# Fitting a helical minibinder to ribosomal protein uL11

The target is uL11, a protein of the large ribosomal subunit, from Flavobacteriales incertae sedis. Its binding site combines a largely hydrophobic N-terminal helix, a patch of strands, and helices and loops toward the C terminus.

Target sequence: MIFIKKIIIHFDMNKRILKKIKLQIKGGLANPAPPIGPALGAAGVNIMDFCKKFNSKTEEKKEKLLPVIITIYEDKNFDFIIKQPPISKQLLEICNLEKGSKEPNKIKVGKISWLKIKLIAKNKIIDMNCFNIKSAISMVAGTARSMGIEIF

The starting design is a minibinder of 93 residues: SGPEEEAEVEMLLNMTDDEFDAIFSNAIAEVNAIAERLVRASSDEDDQERIRMQARKKKEMLLDFYFRLEDERDARHVAAGGGPGRSARKKAQ

Computed backbone of the complex, before any changes:
């Protein structure tokens, strides 16, 4: 796999971290106004490039306040990480529940589709210490079942 | 994106679900193994953080690629008259 190997092999050992910035940004709504503009501008980063990339990556989470860690390198490039809430919290939000079942085997409190299970797994897999994509989906499904949520 | 990349994409789109998943799981494991080796070779905490950030970026790129290809695989399955794609079918079993 030529393209896949190109991704794997090339670590840039000369790319030093200049600064890390922690912000709370609403998904899809990043703009050059404070706090983003002054924070990135002081570091010499292209503010509009960040906003475009962040908004593109978070368009499915519009208006949801997301914790973001922005890493800025000496060459004025940047990377960012968007923190995801725990799987249990995401499941509760999708099912419109305040808490899981006290007796998950007997009392089912909600239902969720496999499509939505996959979406949660997709969003969480980077934060999980998991090398198997099927295992990530199974972990989310297992959490749902342990909360009394049926999967259809 | 050259002819070689397009051939690789076509191969990934045509292989079995198990082969497809194994390629990406192995790729992610290889990124982690290289990063761990580089971190062990480094005594500088800033160098270690730089290596970990690059590994995370590479895993993000691999997963973005994986899920884009999975969407295309599902679309081809549906277009060929096979019914719902793998993602939509998992609950039925």
């Amino acid at each position: 796999m030529i393209f896949i190997k190109k991704i794997i092999i090339h670590f840039d050992m000369n790319k030093r971290i200049l600064k890390k910035i922690k912000l709370q940004i609403k998904g899809g709504l990043a703009n050059p106004a404070p706090p983003i503009g002054p924070a990135l501008g002081a570091a010499g980063v292209n503010i509009m490039d960040f906003c475009k990339k962040f908004n593109s990556k978070t368009e499915e989470k519009k208006e949801k306040l997301l914790p973001v860690i922005i890493t800025i390198y000496e060459d004025k490039n940047f990377d960012f990480i968007i923190k995801q809430p725990p799987i249990s919290k995401q499941l509760l939000e999708i099912c419109n529940l305040e808490k899981g079942s006290k007796e998950p085997n007997k009392i089912k409190v909600g239902k969720i589709s496999w499509l939505k299970i996959k979406l949660i797994a997709k969003n969480k897999i980077i934060d999980m210490n998991c090398f198997n994509i099927k295992s990530a989906i199974s972990m989310v499904a297992g959490t749902a079942r342990s909360m009394g949520i049926e999967i259809f | 994106s050259g002819p070689e990349e397009e051939a690789e994409v076509e191969m990934l789109l045509n292989m079995t679900d198990d082969e497809f998943d194994a390629i990406f799981s192995n790729a992610i494991a290889e990124v982690n193994a290289i990063a761990e080796r580089l971190v062990r070779a480094s005594s500088d905490e800033d160098d270690q953080e730089r290596i970990r950030m690059q590994a995370r970026k590479k895993k993000e790129m691999l997963l973005d690629f994986y899920f884009r290809l999975e969407d295309e695989r599902d679309a081809r399955h549906v277009a060929a008259g096979g019914g719902p794609g793998r993602s939509a079918r998992k609950k039925a079993q």

Binder helices 1, 2 and 3 gather around the target's N-terminal segment, from Met1 to Phe11. Helix 3 also crosses target Ile81 and Ile126, while helix 4 reaches target Trp114. All structures and outcomes here are computed, and none has been tested by experiment. Each round mutates the best binder so far, called the reference, and is judged against it.

## Helices 2 and 4 at the target's C-terminal region

In round 1, Ile28Leu/Lys90Arg can be called a winner for predicted binding. Ile28 has no steady partner, whereas Leu28 rests against target Ile133. Arg90 keeps the lysine's contact with target Trp114 and adds target Ile137, despite approaching the like charge of target Lys118. Either gain in packing could be responsible, and both mutations enter the reference.

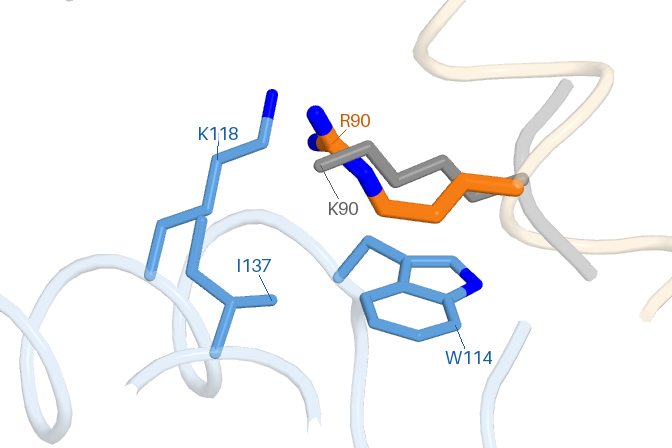
Lys90Arg beside target Trp114, Lys118 and Ile137, with the old side chain gray, the new one orange and target residues blue. Dashes in these pictures mark polar contacts in a single prediction; the description keeps to bonds found in a majority of the models.

The bottom line on Leu28Met, in round 2, is poorer predicted binding. The side chain leaves target Ile133 for target Phe131, and binder Lys59 stops packing against target Ile126. Leucine's compact shape may suit this spot better than the longer, more flexible methionine, and Leu28 stays.

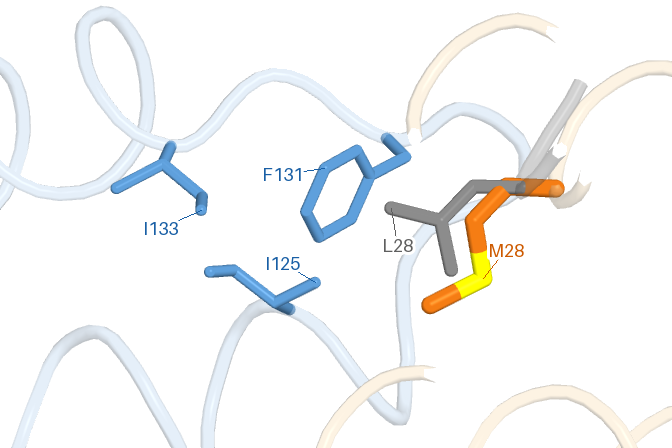
Leu28Met with target Ile125, Phe131 and Ile133.

For round 3, the model says Arg90Tyr leaves the interface about as strong as before. Tyrosine still lies against target Trp114, giving up target Ile137 but also removing the charge near target Lys118. These effects may cancel, and the reference keeps Arg90.

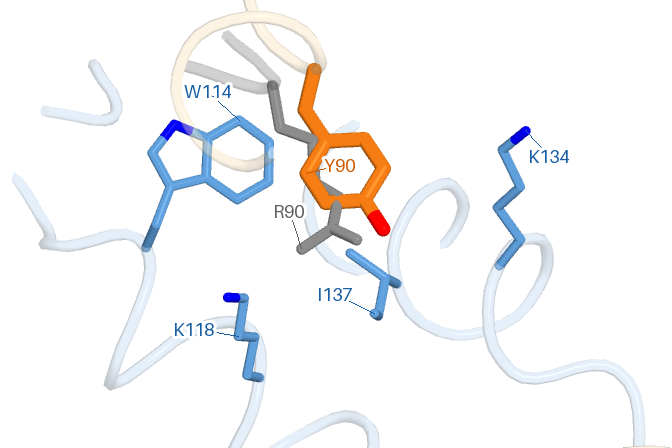
Arg90Tyr with target Trp114, Lys118, Lys134 and Ile137.

In the round 4 mutant, Asn32Arg/Tyr66Gln, predicted binding is preserved. Asn32 only grazes target Met128 and Asn129, while Arg32 hydrogen-bonds to that asparagine and meets target Phe131. Gln66 loses the tyrosine's contact with target Ile133, which binder Leu28 also leaves. A gain may offset a loss, or both mutations may matter little; neither is kept.

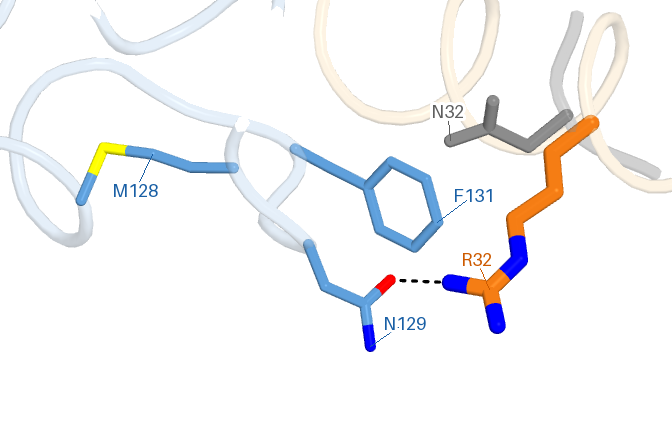
Asn32Arg with target Met128, Asn129 and Phe131.

## The two ends of the binder

Met15Ile, in round 5, counts as neutral for predicted binding. This loop methionine only brushes target Met1, and isoleucine finds no steady partner, so there is probably little to lose. Met15 remains.

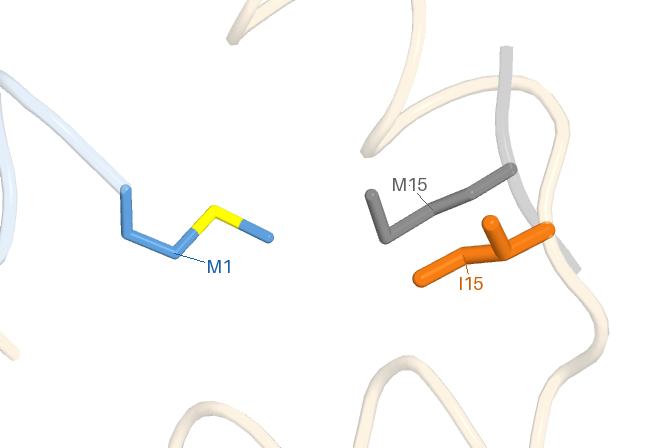
Met15Ile near target Met1.

The verdict on Lys91Met in round 6 is that computed binding is essentially unaffected. Lysine leans on target Trp114, while methionine makes no lasting contact. The lysine's contribution therefore seems modest, and the reference is unchanged.

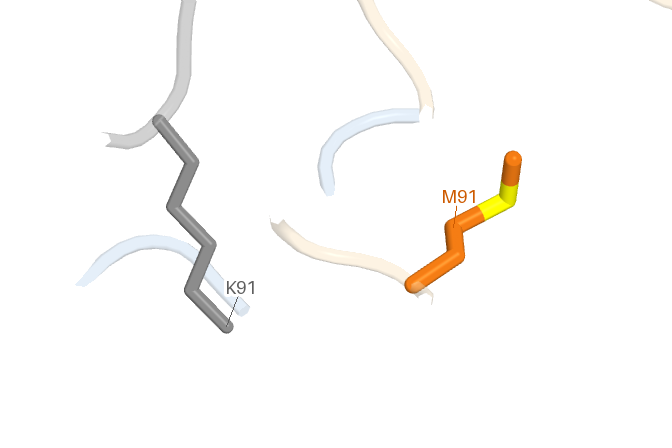
Lys91Met, with the old binder laid onto the new pose and no target residue close enough to draw.

According to the model, Glu8Arg/Glu49Asp leaves binding roughly intact in round 7. Glu8 sits against target Met1, Ile2 and Phe3 and hydrogen-bonds to the backbone of target Ile2, Phe3 and Ile4, a natural role for a carboxylate at the start of a helix. Arg8 retains only the packing against Ile2. Asp49 keeps the salt bridge to target Lys20 but loses target Ile17. The contacts do not explain why these losses cost so little, and the pair is set aside.

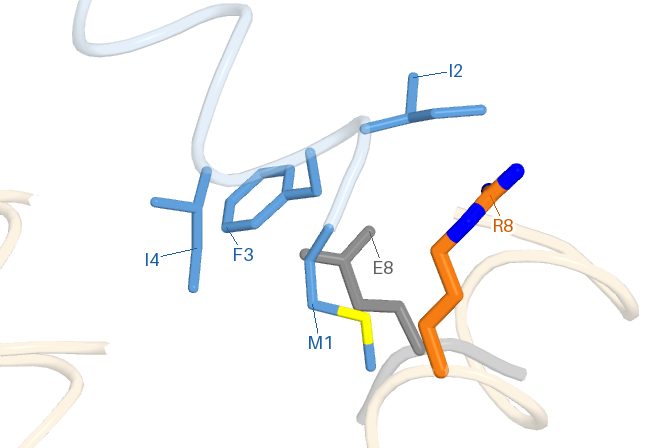
Glu8Arg with target Met1, Ile2, Phe3 and Ile4.

## Along the central helices

The round 8 mutant, Leu28Phe/Ala35Leu, shows diminished binding in the prediction. Phe28 exchanges target Ile133 for target Ile125, Cys130 and Phe131, and Leu35 loses the alanine's contact with target Phe11. Binder Lys59 also loses its hydrogen bond to the backbone of target Ile126. The added bulk may shift the helices, although neither mutation can be blamed alone. Both are dropped.

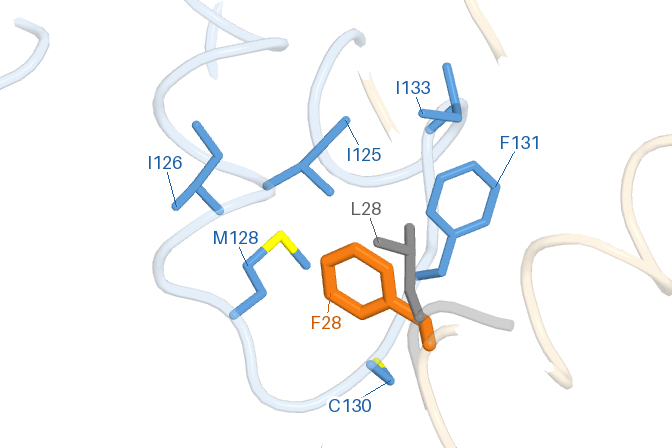
Leu28Phe among target residues including Ile125, Cys130, Phe131 and Ile133.

Glu30Arg, in round 9, can be called neutral for modelled binding. Both side chains lie against target Ile8, which suggests that their hydrocarbon stems matter more here than their charges. The reference retains Glu30.

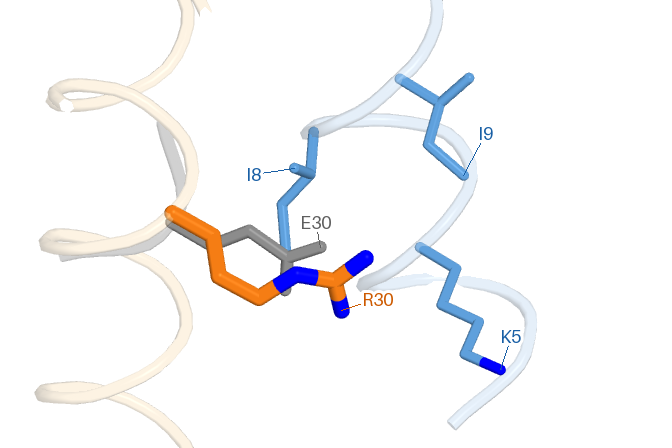
Glu30Arg with target Lys5, Ile8 and Ile9.

The net result of Asn32Asp in round 10 is little change in predicted binding. A glancing contact with target Met128 and Asn129 gives way to a hydrogen bond with the backbone of target Cys130. Such a bond may only repay the cost of taking water from a charged group, and Asn32 stays.

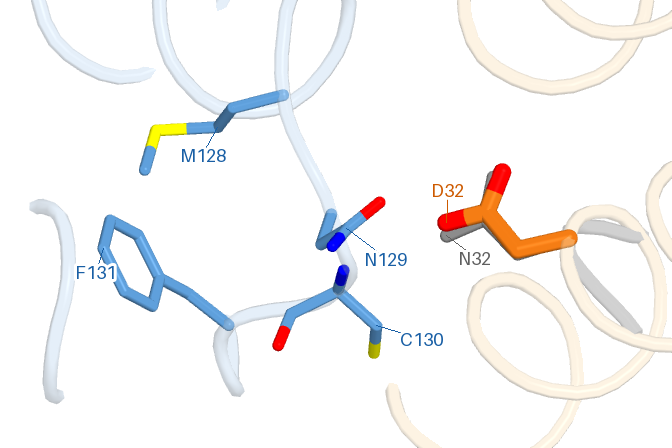
Asn32Asp with target Met128, Asn129, Cys130 and Phe131.

In round 11, the model says Tyr66Val greatly weakens the interface. Tyrosine rests on target Ile133, but the valine variant cannot be placed on the target with confidence, so its contacts are unknown. Losing the ring seems an incomplete explanation, since glutamine is tolerated alongside Arg32 in round 4. Valine branches at its beta carbon and may sit poorly in helix 3. Tyr66 is retained.

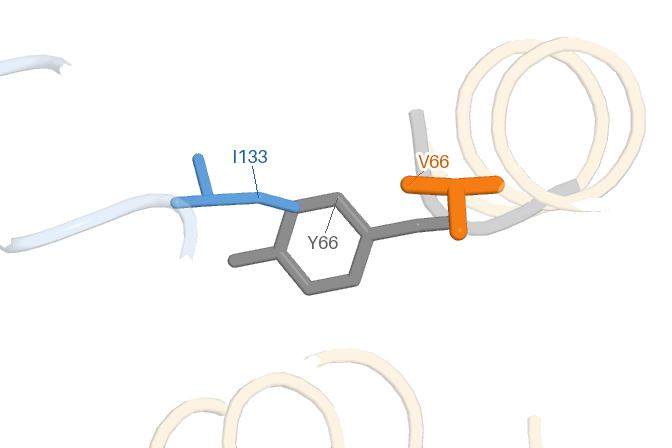
Tyr66Val with target Ile133.

The round 12 mutant, Glu5Asp/Glu30Gln, preserves predicted binding. The shorter Asp5 scarcely reaches target Phe3, against which glutamate packs. Gln30 meets target Ile8 just as glutamate and arginine do, again suggesting indifference to charge. Neither mutation is carried forward.

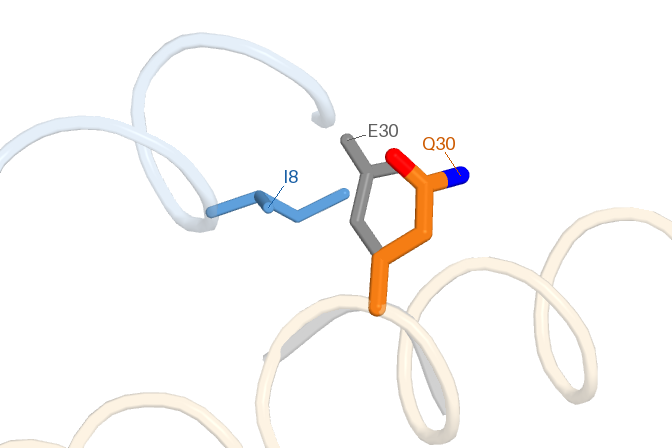
Glu30Gln beside target Ile8.

Ser25Asp, in round 13, rates as a winner for predicted binding. Serine only skims target Phe131, Asn132 and Ile133, whereas aspartate packs against Asn132 and hydrogen-bonds to the backbone of Ile133. A target helix begins here, and its exposed backbone amides plausibly suit a negative side chain. Asp25 joins the reference.

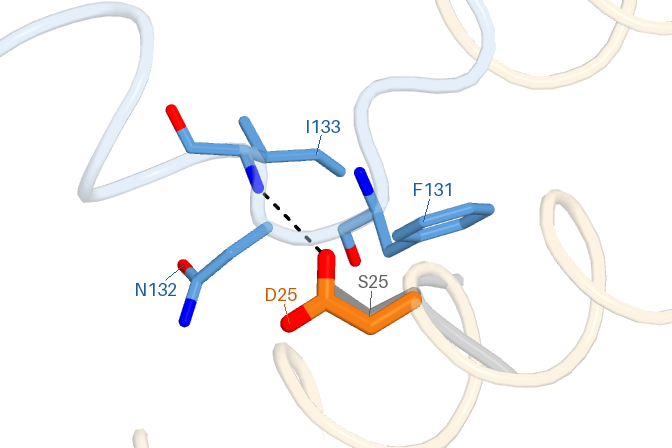
Ser25Asp with target Phe131, Asn132 and Ile133.

For Met53Leu in round 14, the bottom line is about the same predicted binding. Leucine holds on to target Ile81 and trades target Asp79 for target Thr71. Either hydrophobic side chain appears adequate on these strands, and Met53 remains.

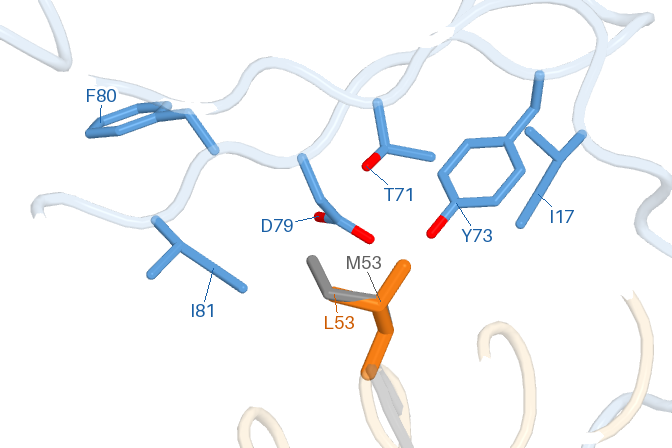
Met53Leu among target residues including Thr71, Asp79 and Ile81.

## The binder's tail and the helices before it

The model finds that Gln93Asp leaves the strength of the interface largely intact in round 15. Glutamine lies against target Arg145, while aspartate hardly touches it and forms no salt bridge, perhaps because the chain end is mobile. The mutation is not adopted.

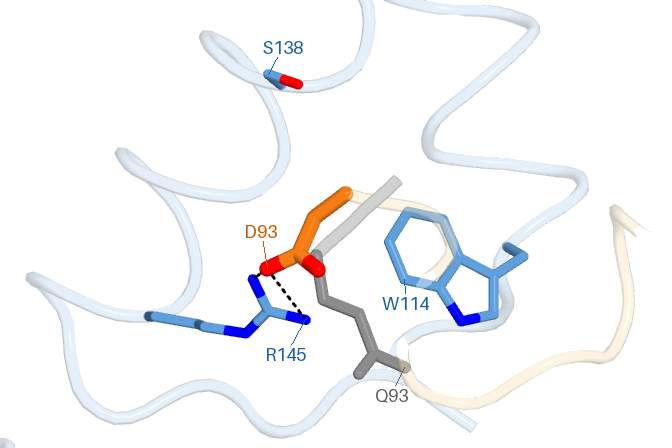
Gln93Asp with target Trp114, Ser138 and Arg145.

In the round 16 mutant, Arg56Asn/Phe67Ala, predicted binding is sharply diminished. Arg56 packs against target Ile81 and Ile126 and forms a salt bridge with target Asp127; the short, neutral asparagine keeps only Ile126. Phe67 covers target Lys118 and Ile137, and alanine holds neither. Helix 3 thus seems to lose support in two places, though their shares cannot be separated. The reference keeps both original residues.

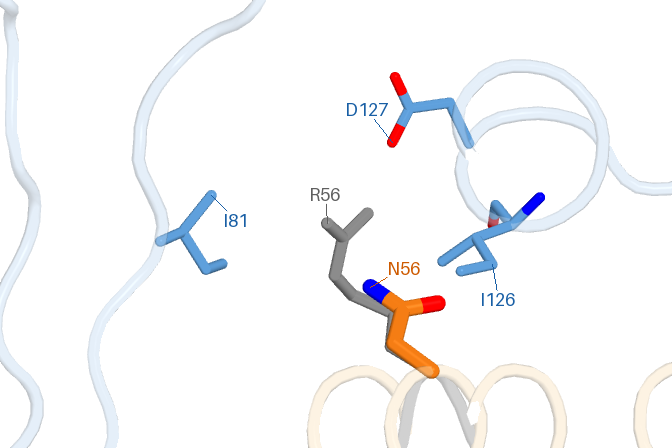
Arg56Asn with target Ile81, Ile126 and Asp127.

Lys91Ala, in round 17, can be called a winner for computed binding. In the current reference, Lys91 merely brushes target Lys134, whereas Ala91 sits against target Trp114. Binder Arg90 gains packing and a backbone hydrogen bond with target Lys134, and binder Asp71 gains a salt bridge to target Lys118. A small, helix-friendly residue may let helix 4 settle in a way that the longer lysine and methionine do not. Ala91 enters the reference.

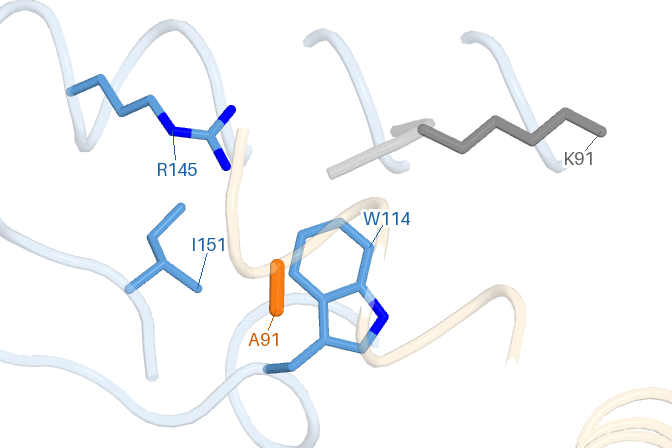
Lys91Ala with target Trp114, Arg145 and Ile151, the old binder laid onto the new pose.

The verdict on Ala35Met in round 18 is that predicted binding hardly changes. Alanine packs against target Phe11, which the larger methionine only grazes. Other binder residues around that ring may make up the difference, and Ala35 stays.

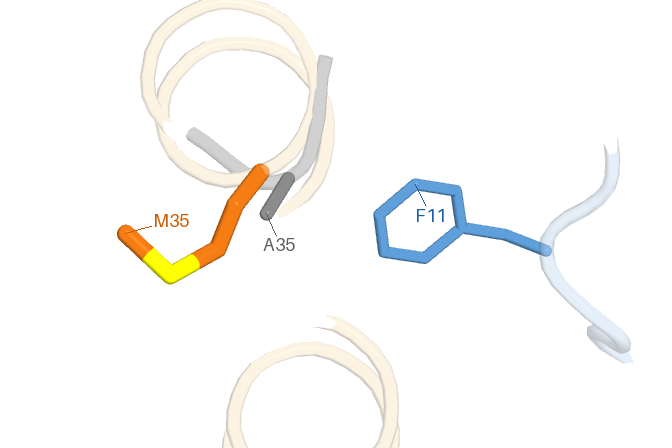
Ala35Met beside target Phe11.

## The interface as a whole

The best design carries Ser25Asp/Ile28Leu/Lys90Arg/Lys91Ala. It is predicted to bind far better than the start, and its interface is modelled with confidence.

Its sequence is: SGPEEEAEVEMLLNMTDDEFDAIFDNALAEVNAIAERLVRASSDEDDQERIRMQARKKKEMLLDFYFRLEDERDARHVAAGGGPGRSARRAAQ

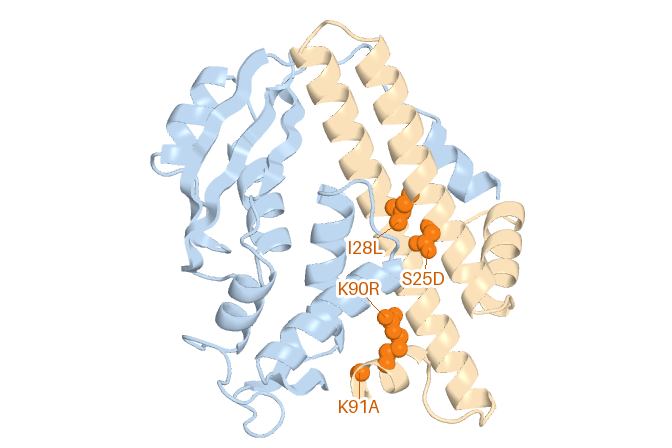
The whole final complex, with the target pale blue, the binder pale orange and side chains that differ from the start as orange spheres.

The predictions favor a binder that covers the target's hydrophobic surfaces and pairs with the charges beside them. Binder Phe24, Val31, Ile34, Leu38, Met61 and Phe65 line the target's N-terminal segment, although no round tests them. Helix 3 appears to carry much of the remaining interface, with a long, positive Arg56 reaching target Asp127 and an aromatic Phe67 against target Lys118 and Ile137.

Near target Ile133, the favored binder residues are aspartate at 25 to accept a backbone hydrogen bond, leucine at 28 and tyrosine at 66. Near target Trp114, they are a small alanine at 91 and a large side chain such as arginine at 90. Binder positions 15, 30, 32, 53 and 93 tolerate the substitutions tried, with no clear predicted gain.

The predictions argue against valine at binder position 66, methionine at 28, enlarging 28 and 35 together, and shortening 56 and 67 together. They favor side chains whose size and shape fit the local surface, since added bulk or a new contact does not by itself ensure a better interface.